Mutating a minibinder against a bacterial DUF6984 domain-containing protein

The target is a DUF6984 domain-containing protein from Bacteria.

Target sequence: MTLNYKIRPRMLRTEEDLLIRVLLSSQQNKLDFLRQLDIALVSDMQDGGMGSIRFVCDENRHLGRAIVEADYVDSDDVLVSIVVNVDQNERLFEVDMWKVNFLPLRRYPSPEAVTIKKPV

Starting binder sequence: SIAEKVDRYSEAVEREDPKDVKARVLADEELVEAFEKHGILLNFTEDNDEYIRSSLRHILRLLRKALQ

This is the structural model for those sequences.
């Protein structure tokens, strides 16, 4: 067994799981995505504390496309952009969170606090 | 056009060293002026690749939408 100490896989936190399920709620193939979530391991991305996570996979893969975009207003009244990305094979790749002032996330979004934009 | 330039940088962000792409973006006077015109901040506070790539992806996406 080989540990990759640069990537520390973990299960989704409850708040992440709840958020991602809502973000995926309008996808045509949501059953496949929900199945992926049920067994998902993730790692924290080094994004300056903005809360982005990468879905861990042993396969060689790269960013494919965004499938969901959403907005969230953090507790300091600053806009956070949330994007769910899939890889080149249409499998969950990352949840990318980015705060427009480049500062760390103050509060993780609850599902009711996000405004989902049209799927791309 | 600026839109075509944004598209080229957006492709580069995903394929190339993000530090190199960041340097080229910040040195591109036409592009920086466009970011400023549309109120898009360029306040990079970290120097790691994932942060830079994510930040570049997002600011280029914001600019692309503003140009539509």
């Amino acid at each position: 067994m080989t540990l990759n100490y640069k990537i520390r896989p973990r299960m989704l936190r409850t708040e992440e799981d709840l958020l991602i399920r809502v973000l995926l709620s309008s996808q045509q193939n949501k059953l496949d995505f929900l199945r992926q979530l049920d067994i998902a391991l993730v790692s924290d991305m080094q994004d300056g504390g903005m809360g982005s996570i990468r879905f861990v996979c042993d396969e060689n893969r790269h960013l494919g496309r965004a499938i969901v975009e959403a907005d969230y207003v953090d507790s300091d009244d600053v806009l956070v952009s949330i994007v769910v990305n899939v890889d080149q094979n249409e499998r969950l790749f990352e949840v990318d969170m980015w705060k427009v002032n480049f500062l760390p996330l103050r509060r993780y979004p609850s599902p009711e606090a996000v405004t989902i934009k049209k799927p791309v | 056009s600026i839109a075509e330039k944004v598209d080229r940088y957006s492709e580069a962000v995903e394929r190339e060293d993000p530090k190199d792409v960041k340097a080229r973006v910040l040195a591109d006077e036409e592009l920086v002026e466009a970011f400023e015109k549309h109120g898009i901040l360029l306040n990079f506070t970290e120097d790691n690749d994932e942060y830079i790539r994510s930040s570049l992806r997002h600011i280029l996406r914001l600019l692309r939408k503003a140009l539509q």

All structures and binding effects here, however plausible, are computed predictions rather than measurements.

The first candidate, p.Phe44Leu + p.Glu50Leu, is predicted to impair binding severely. In the starting binder, our initial template, loop residue Phe44 rests on target Phe102, while Glu50 in helix 4 lies against target Met45 and Gln46 and hydrogen-bonds to the Gln46 backbone. Leucine cannot make that bond, but the candidate has no reliable placement, and either mutation could be responsible.

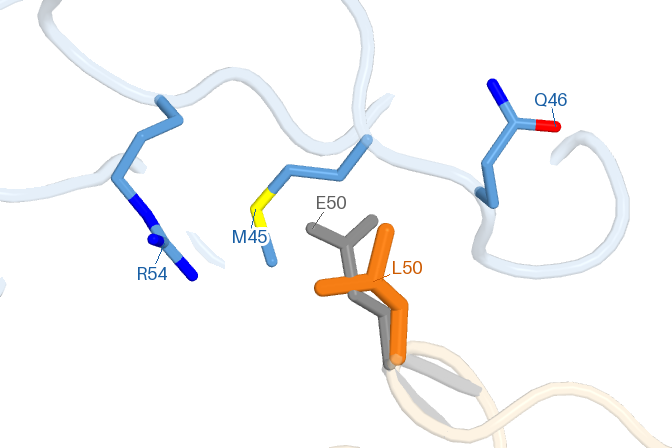
p.Glu50Leu laid onto the template's pose near target Met45 and Gln46, with the old side chain gray, the new orange and target residues blue. Each close-up shows one of several predicted models, with close polar atoms joined by dashes; only those that persist from model to model count as bonds in the text.

With p.Glu50Asp + p.Tyr51Phe, binding is predicted to improve. The shorter Asp50 stays against target Met45 and Gln46, here without the hydrogen bond. Phe51 keeps tyrosine's backbone bond to target Gln46 and its contacts with Asp47 and Gly48, and adds Met50 and Phe102. Dropping the hydroxyl may suit these nonpolar neighbors, though the two mutations cannot be separated. This becomes the template.

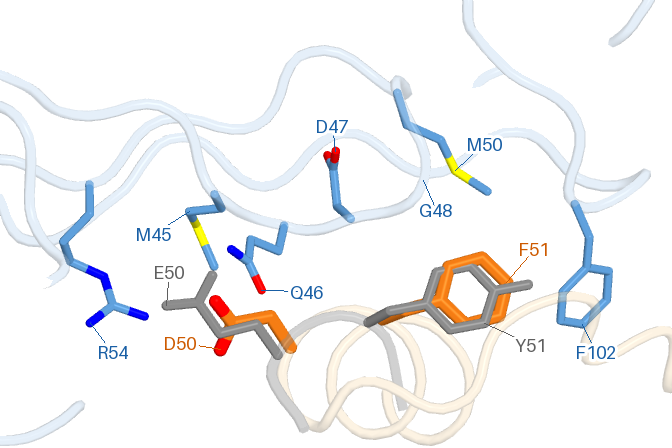
p.Glu50Asp + p.Tyr51Phe with target Met45, Gln46, Met50 and Phe102.

Next, p.Asn43Ser + p.Arg57Tyr is predicted to be harmful. In the binder's loop, serine touches target Phe102 as asparagine does. On helix 4, however, Arg57's salt bridges to target Glu94 and Asp96 give way to a tyrosine hydrogen bond with Asn85. Losing a positive charge beside these acids is the likelier cause.

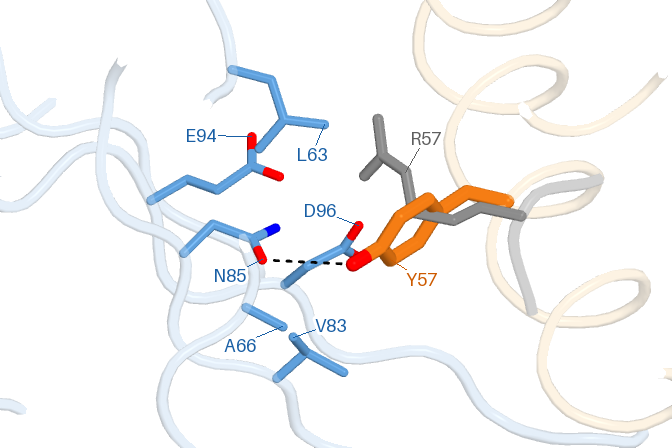
p.Arg57Tyr with target Asn85, Glu94 and Asp96.

The helix 4 mutation p.His58Phe is predicted to be harmless, and the template stays. Histidine hydrogen-bonds to target Ser81 and Asp96 and leans on Trp98. Phenylalanine gives up the bonds but spreads onto target Val83 and Met97, so wider packing perhaps offsets the polar loss.

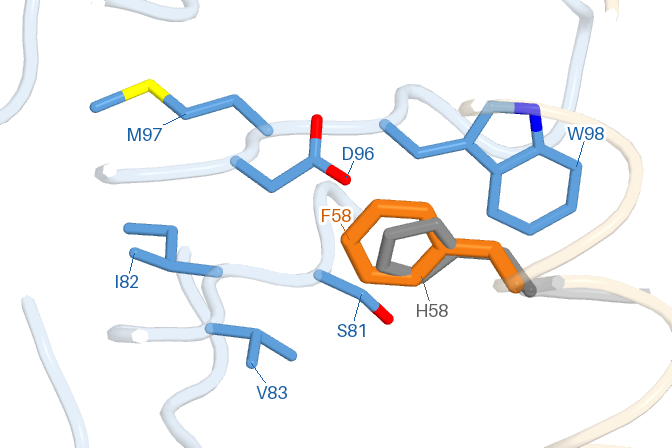
p.His58Phe with target Ser81, Val83, Asp96, Met97 and Trp98.

For p.Leu41Ala + p.Phe44Val, the prediction is greatly impaired binding. The template's Leu41 and Phe44 cover target Asn101 and Phe102 respectively. Shrinking both may leave too little nonpolar surface between the two loops, although the resulting pose is too uncertain to show this.

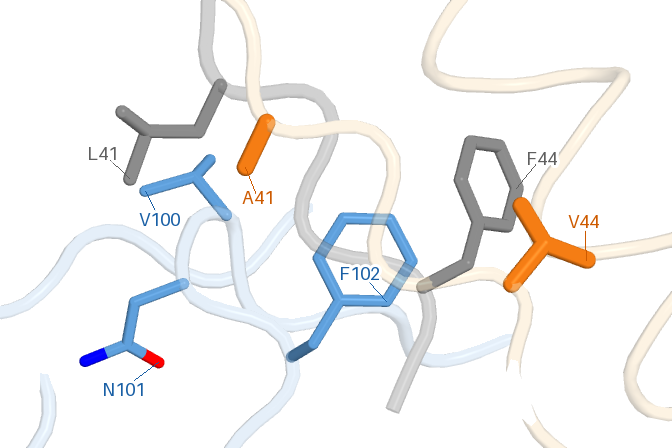
p.Leu41Ala + p.Phe44Val with target Asn101 and Phe102.

The pair p.Arg57Asn + p.His58Leu is predicted to be very harmful, and it yields no dependable pose. Asparagine lacks the charge that pairs Arg57 with target Glu94 and Asp96, and leucine cannot hydrogen-bond to target Ser81 or Asp96. Since phenylalanine is tolerated at binder position 58, suspicion falls on the lost arginine, without clearing the leucine.

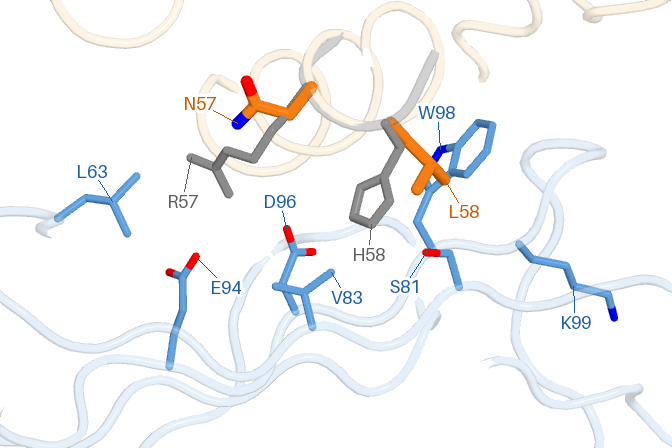
p.Arg57Asn + p.His58Leu laid onto the template's pose near target Ser81, Glu94 and Asp96.

Introducing p.Glu46Ser + p.Ser55Gln is predicted to impair binding. Binder loop residue Glu46 only grazes target Gly48, and serine finds no lasting partner. Ser55 on helix 4 hydrogen-bonds to target Trp98 and touches Phe102, whereas glutamine keeps only Phe102. The binder shifts, taking its Asn43 and Phe44 off that ring, which suggests glutamine is too long here.

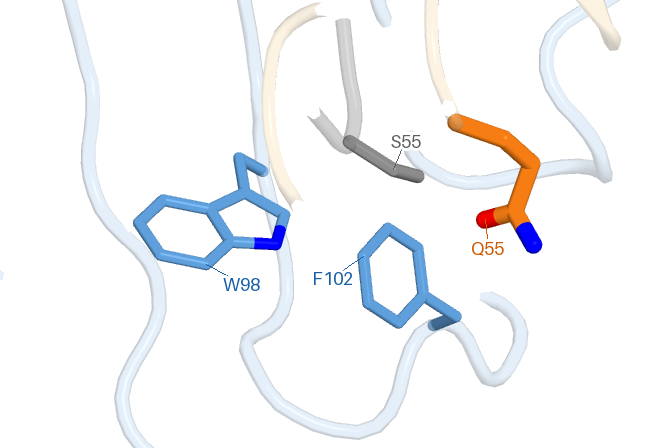
p.Ser55Gln with target Trp98 and Phe102.

On its own, p.Leu42Ile is predicted to be harmful. Either side chain at this binder loop position just brushes target Phe102. Binder Ser55 loses its packing against target Trp98, but the contacts offer no clear explanation.

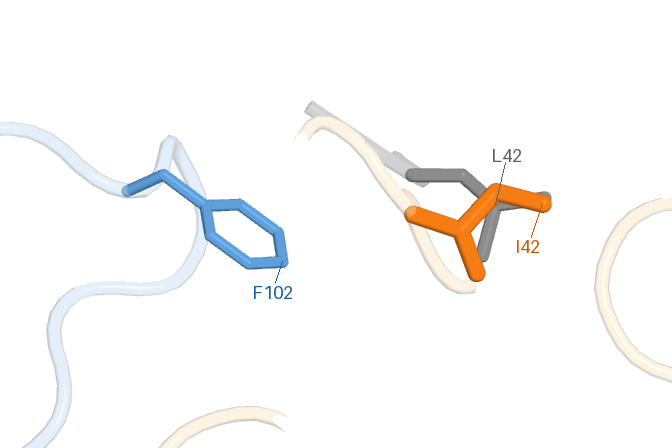
p.Leu42Ile with target Phe102.

Binding is also predicted to suffer with p.Phe51Leu + p.Leu62Phe, both in helix 4. Leu51 lies against target Met45, Gln46 and Asp47, losing the backbone hydrogen bond and the reach to Gly48, Met50 and Phe102. Phe62 keeps leucine's contact with target Trp98 and adds Leu79, Ser81 and Val100. Those additions may fail to repay the loss at 51, or the larger ring may itself be unwelcome.

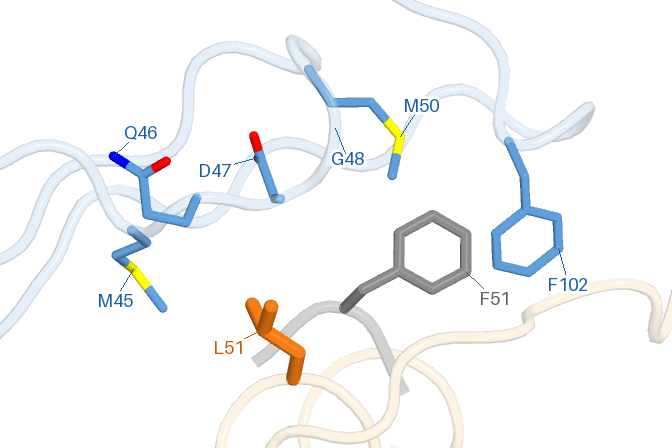
p.Phe51Leu with target Met45, Gln46, Asp47, Met50 and Phe102.

The candidate p.Glu46Pro + p.Arg61Met is predicted to impair binding sharply. Pro46 loses only a marginal touch on target Gly48, but could strain the binder's loop. Met61, on helix 4, trades arginine's salt bridge with target Glu69 for packing on Val83. Either the stiffened backbone or the missing charge might account for the drop.

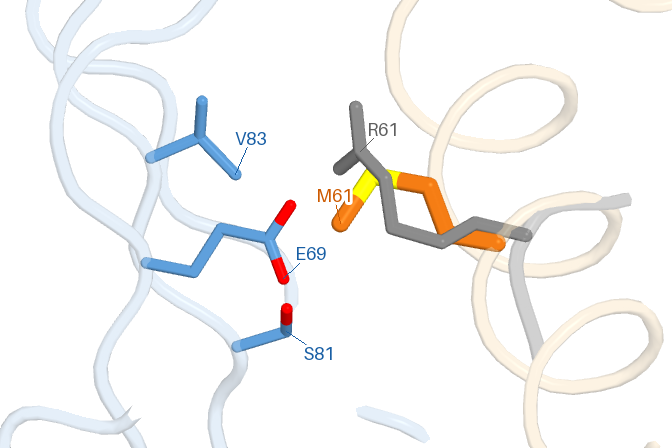
p.Arg61Met with target Glu69, Ser81 and Val83.

The mutation p.His58Asn is predicted to improve binding greatly. Asparagine retains histidine's hydrogen bond to target Asp96 and its contact with Trp98, but withdraws from Ser81, which now bonds to binder Arg61. A compact amide probably fits this spot better than either ring while still satisfying the acid. Asn58 joins the template.

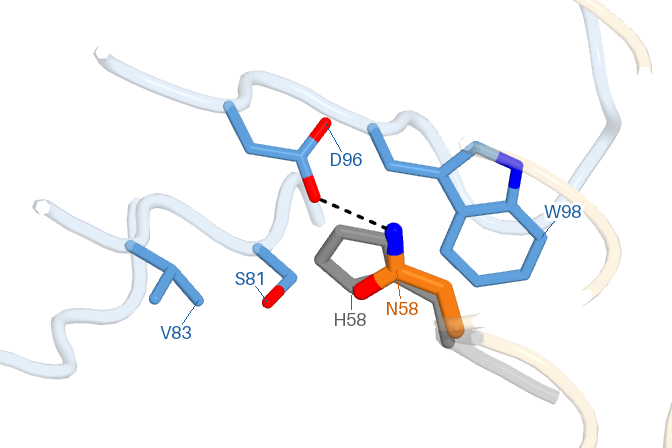
p.His58Asn with target Ser81, Asp96 and Trp98.

Adding p.Ser54Ile + p.Leu62Arg in helix 4 is predicted to be helpful. Ile54 exchanges serine's hydrogen bond to target Asp96 for nonpolar packing on Met45 and Trp98, and Arg62 lies against Trp98 as leucine does. The gain comes despite binder Arg61 losing its bonds to target Glu69 and Ser81. Isoleucine seems the likelier contributor, though it is not tested alone, and both mutations are carried forward.

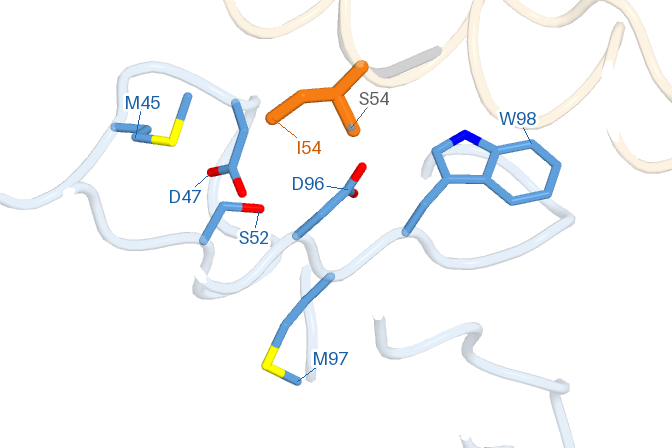
p.Ser54Ile with target Met45, Asp96 and Trp98.

On this template, p.Leu42Ile + p.Asn43Met is predicted to leave binding about the same, and is not kept. Binder residue 42 still scarcely reaches target Phe102. Met43 keeps asparagine's contact with that ring but loses its hydrogen bond to the target Asn101 backbone. The earlier cost of Ile42 may depend on the template, or be offset by methionine.

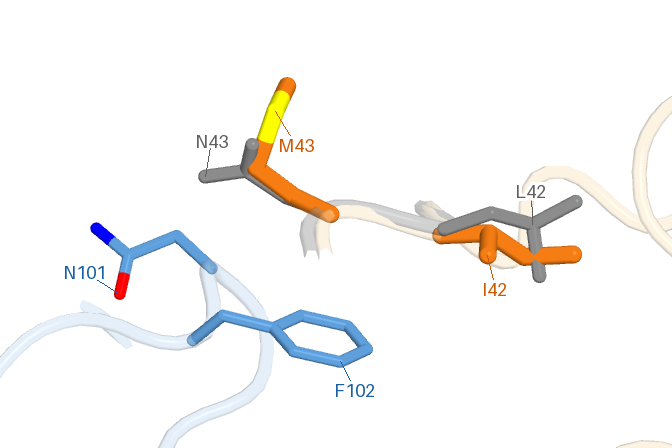
p.Leu42Ile + p.Asn43Met with target Asn101 and Phe102.

No real change is predicted for p.Leu42Met. Methionine, like leucine, only skims target Phe102, consistent with a position at the rim of the interface. The template keeps Leu42.

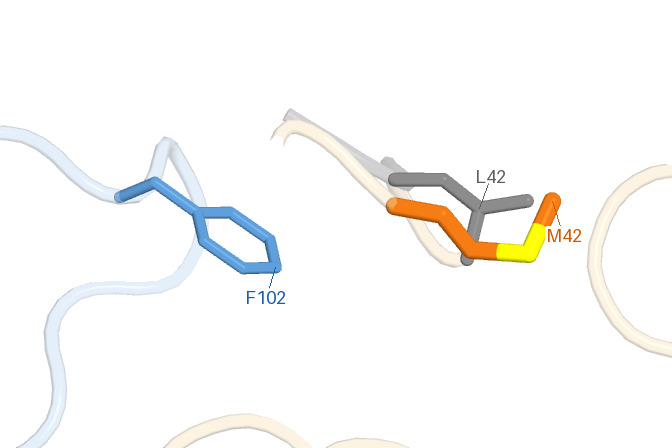
p.Leu42Met with target Phe102.

By itself, p.Ile54Asn is predicted to be severely harmful. Where isoleucine packs against target Met45 and Trp98, asparagine makes only glancing contacts, including with Asp96. Binder Asp50 and Phe51 also lose target Met45 and Met50 respectively, and binder Ser55 loses its bond to Trp98. Serine is workable in earlier templates, but this patch seems to prefer a nonpolar side chain to a polar one without a steady partner.

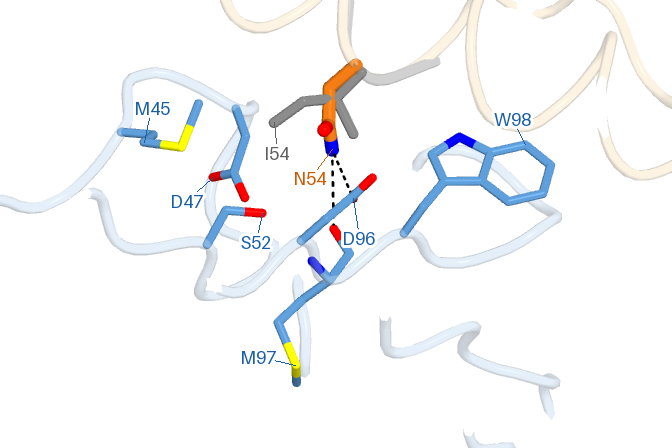
p.Ile54Asn with target Met45, Asp47, Ser52, Asp96 and Trp98.

Together, p.Glu46Ala + p.Arg62Glu are predicted to be harmless, leaving the template as it is. Ala46 gives up the faint contact with target Gly48, and Glu62 rests on target Trp98 just as arginine does, although binder Ile54 and Ser55 slip from that ring. Tolerance of a charge reversal suggests that position 62 contributes mainly through the hydrocarbon part of its side chain.

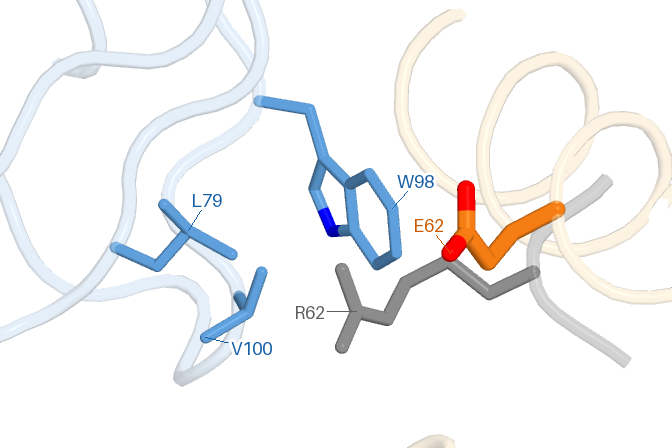
p.Arg62Glu with target Leu79, Trp98 and Val100.

For p.Phe44Leu alone, binding is predicted to be essentially unchanged. Leucine still covers target Phe102, so a ring appears unnecessary here. Binder Ile54 and Ser55 let go of target Trp98, and binder Asn58 loses its bond to Asp96, with no evident cost. This points to p.Glu50Leu, or the combination, as the trouble in the first candidate, though the templates differ. Phe44 stays.

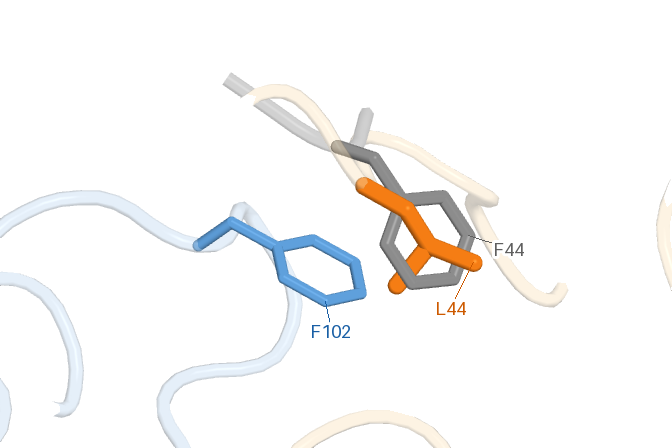
p.Phe44Leu with target Phe102.

The best design is therefore p.Glu50Asp + p.Tyr51Phe + p.Ser54Ile + p.His58Asn + p.Leu62Arg. It has a confidently modelled interface and is predicted to bind far better than the starting binder.

Final binder sequence: SIAEKVDRYSEAVEREDPKDVKARVLADEELVEAFEKHGILLNFTEDNDDFIRISLRNILRRLRKALQ

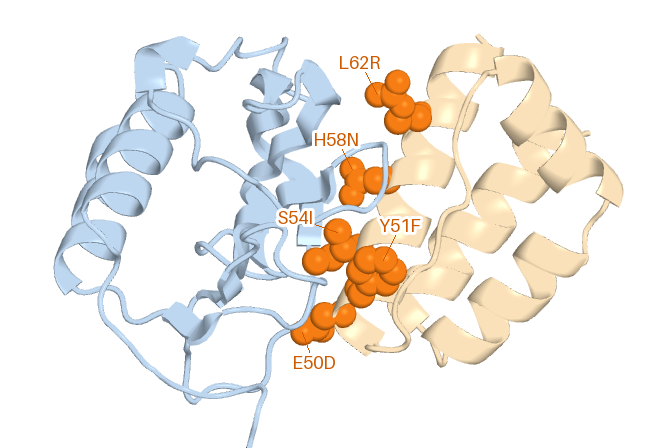
The final complex, with the target pale blue, the binder pale orange and side chains that differ from the start as orange spheres.

For this target, the predictions favor a binder whose helix 4 covers target Trp98 and Met45 while offering polar partners to the nearby acids. The clearest preferences, each resting on a single mutation, are nonpolar isoleucine at binder position 54 and compact asparagine at 58, beside target Asp96. Paired mutations more tentatively support an acid at 50, which in the final design again bonds to the target Gln46 backbone, phenylalanine at 51 reaching target Met50 and Phe102, a small serine at 55, and arginine at 57 facing target Glu94 and Asp96. In the binder's loop, leucine at 41 and phenylalanine or leucine at 44 suit target Asn101 and Phe102.

Binder position 62 accepts either charge, and 42 and 46 have little direct contact, though they are not wholly free to vary. The predictions argue against asparagine at 54 and, less directly, against removing Arg57, placing leucine at 50 or 51, lengthening 55, shrinking 41 and 44 together, or combining proline at 46 with the loss of Arg61.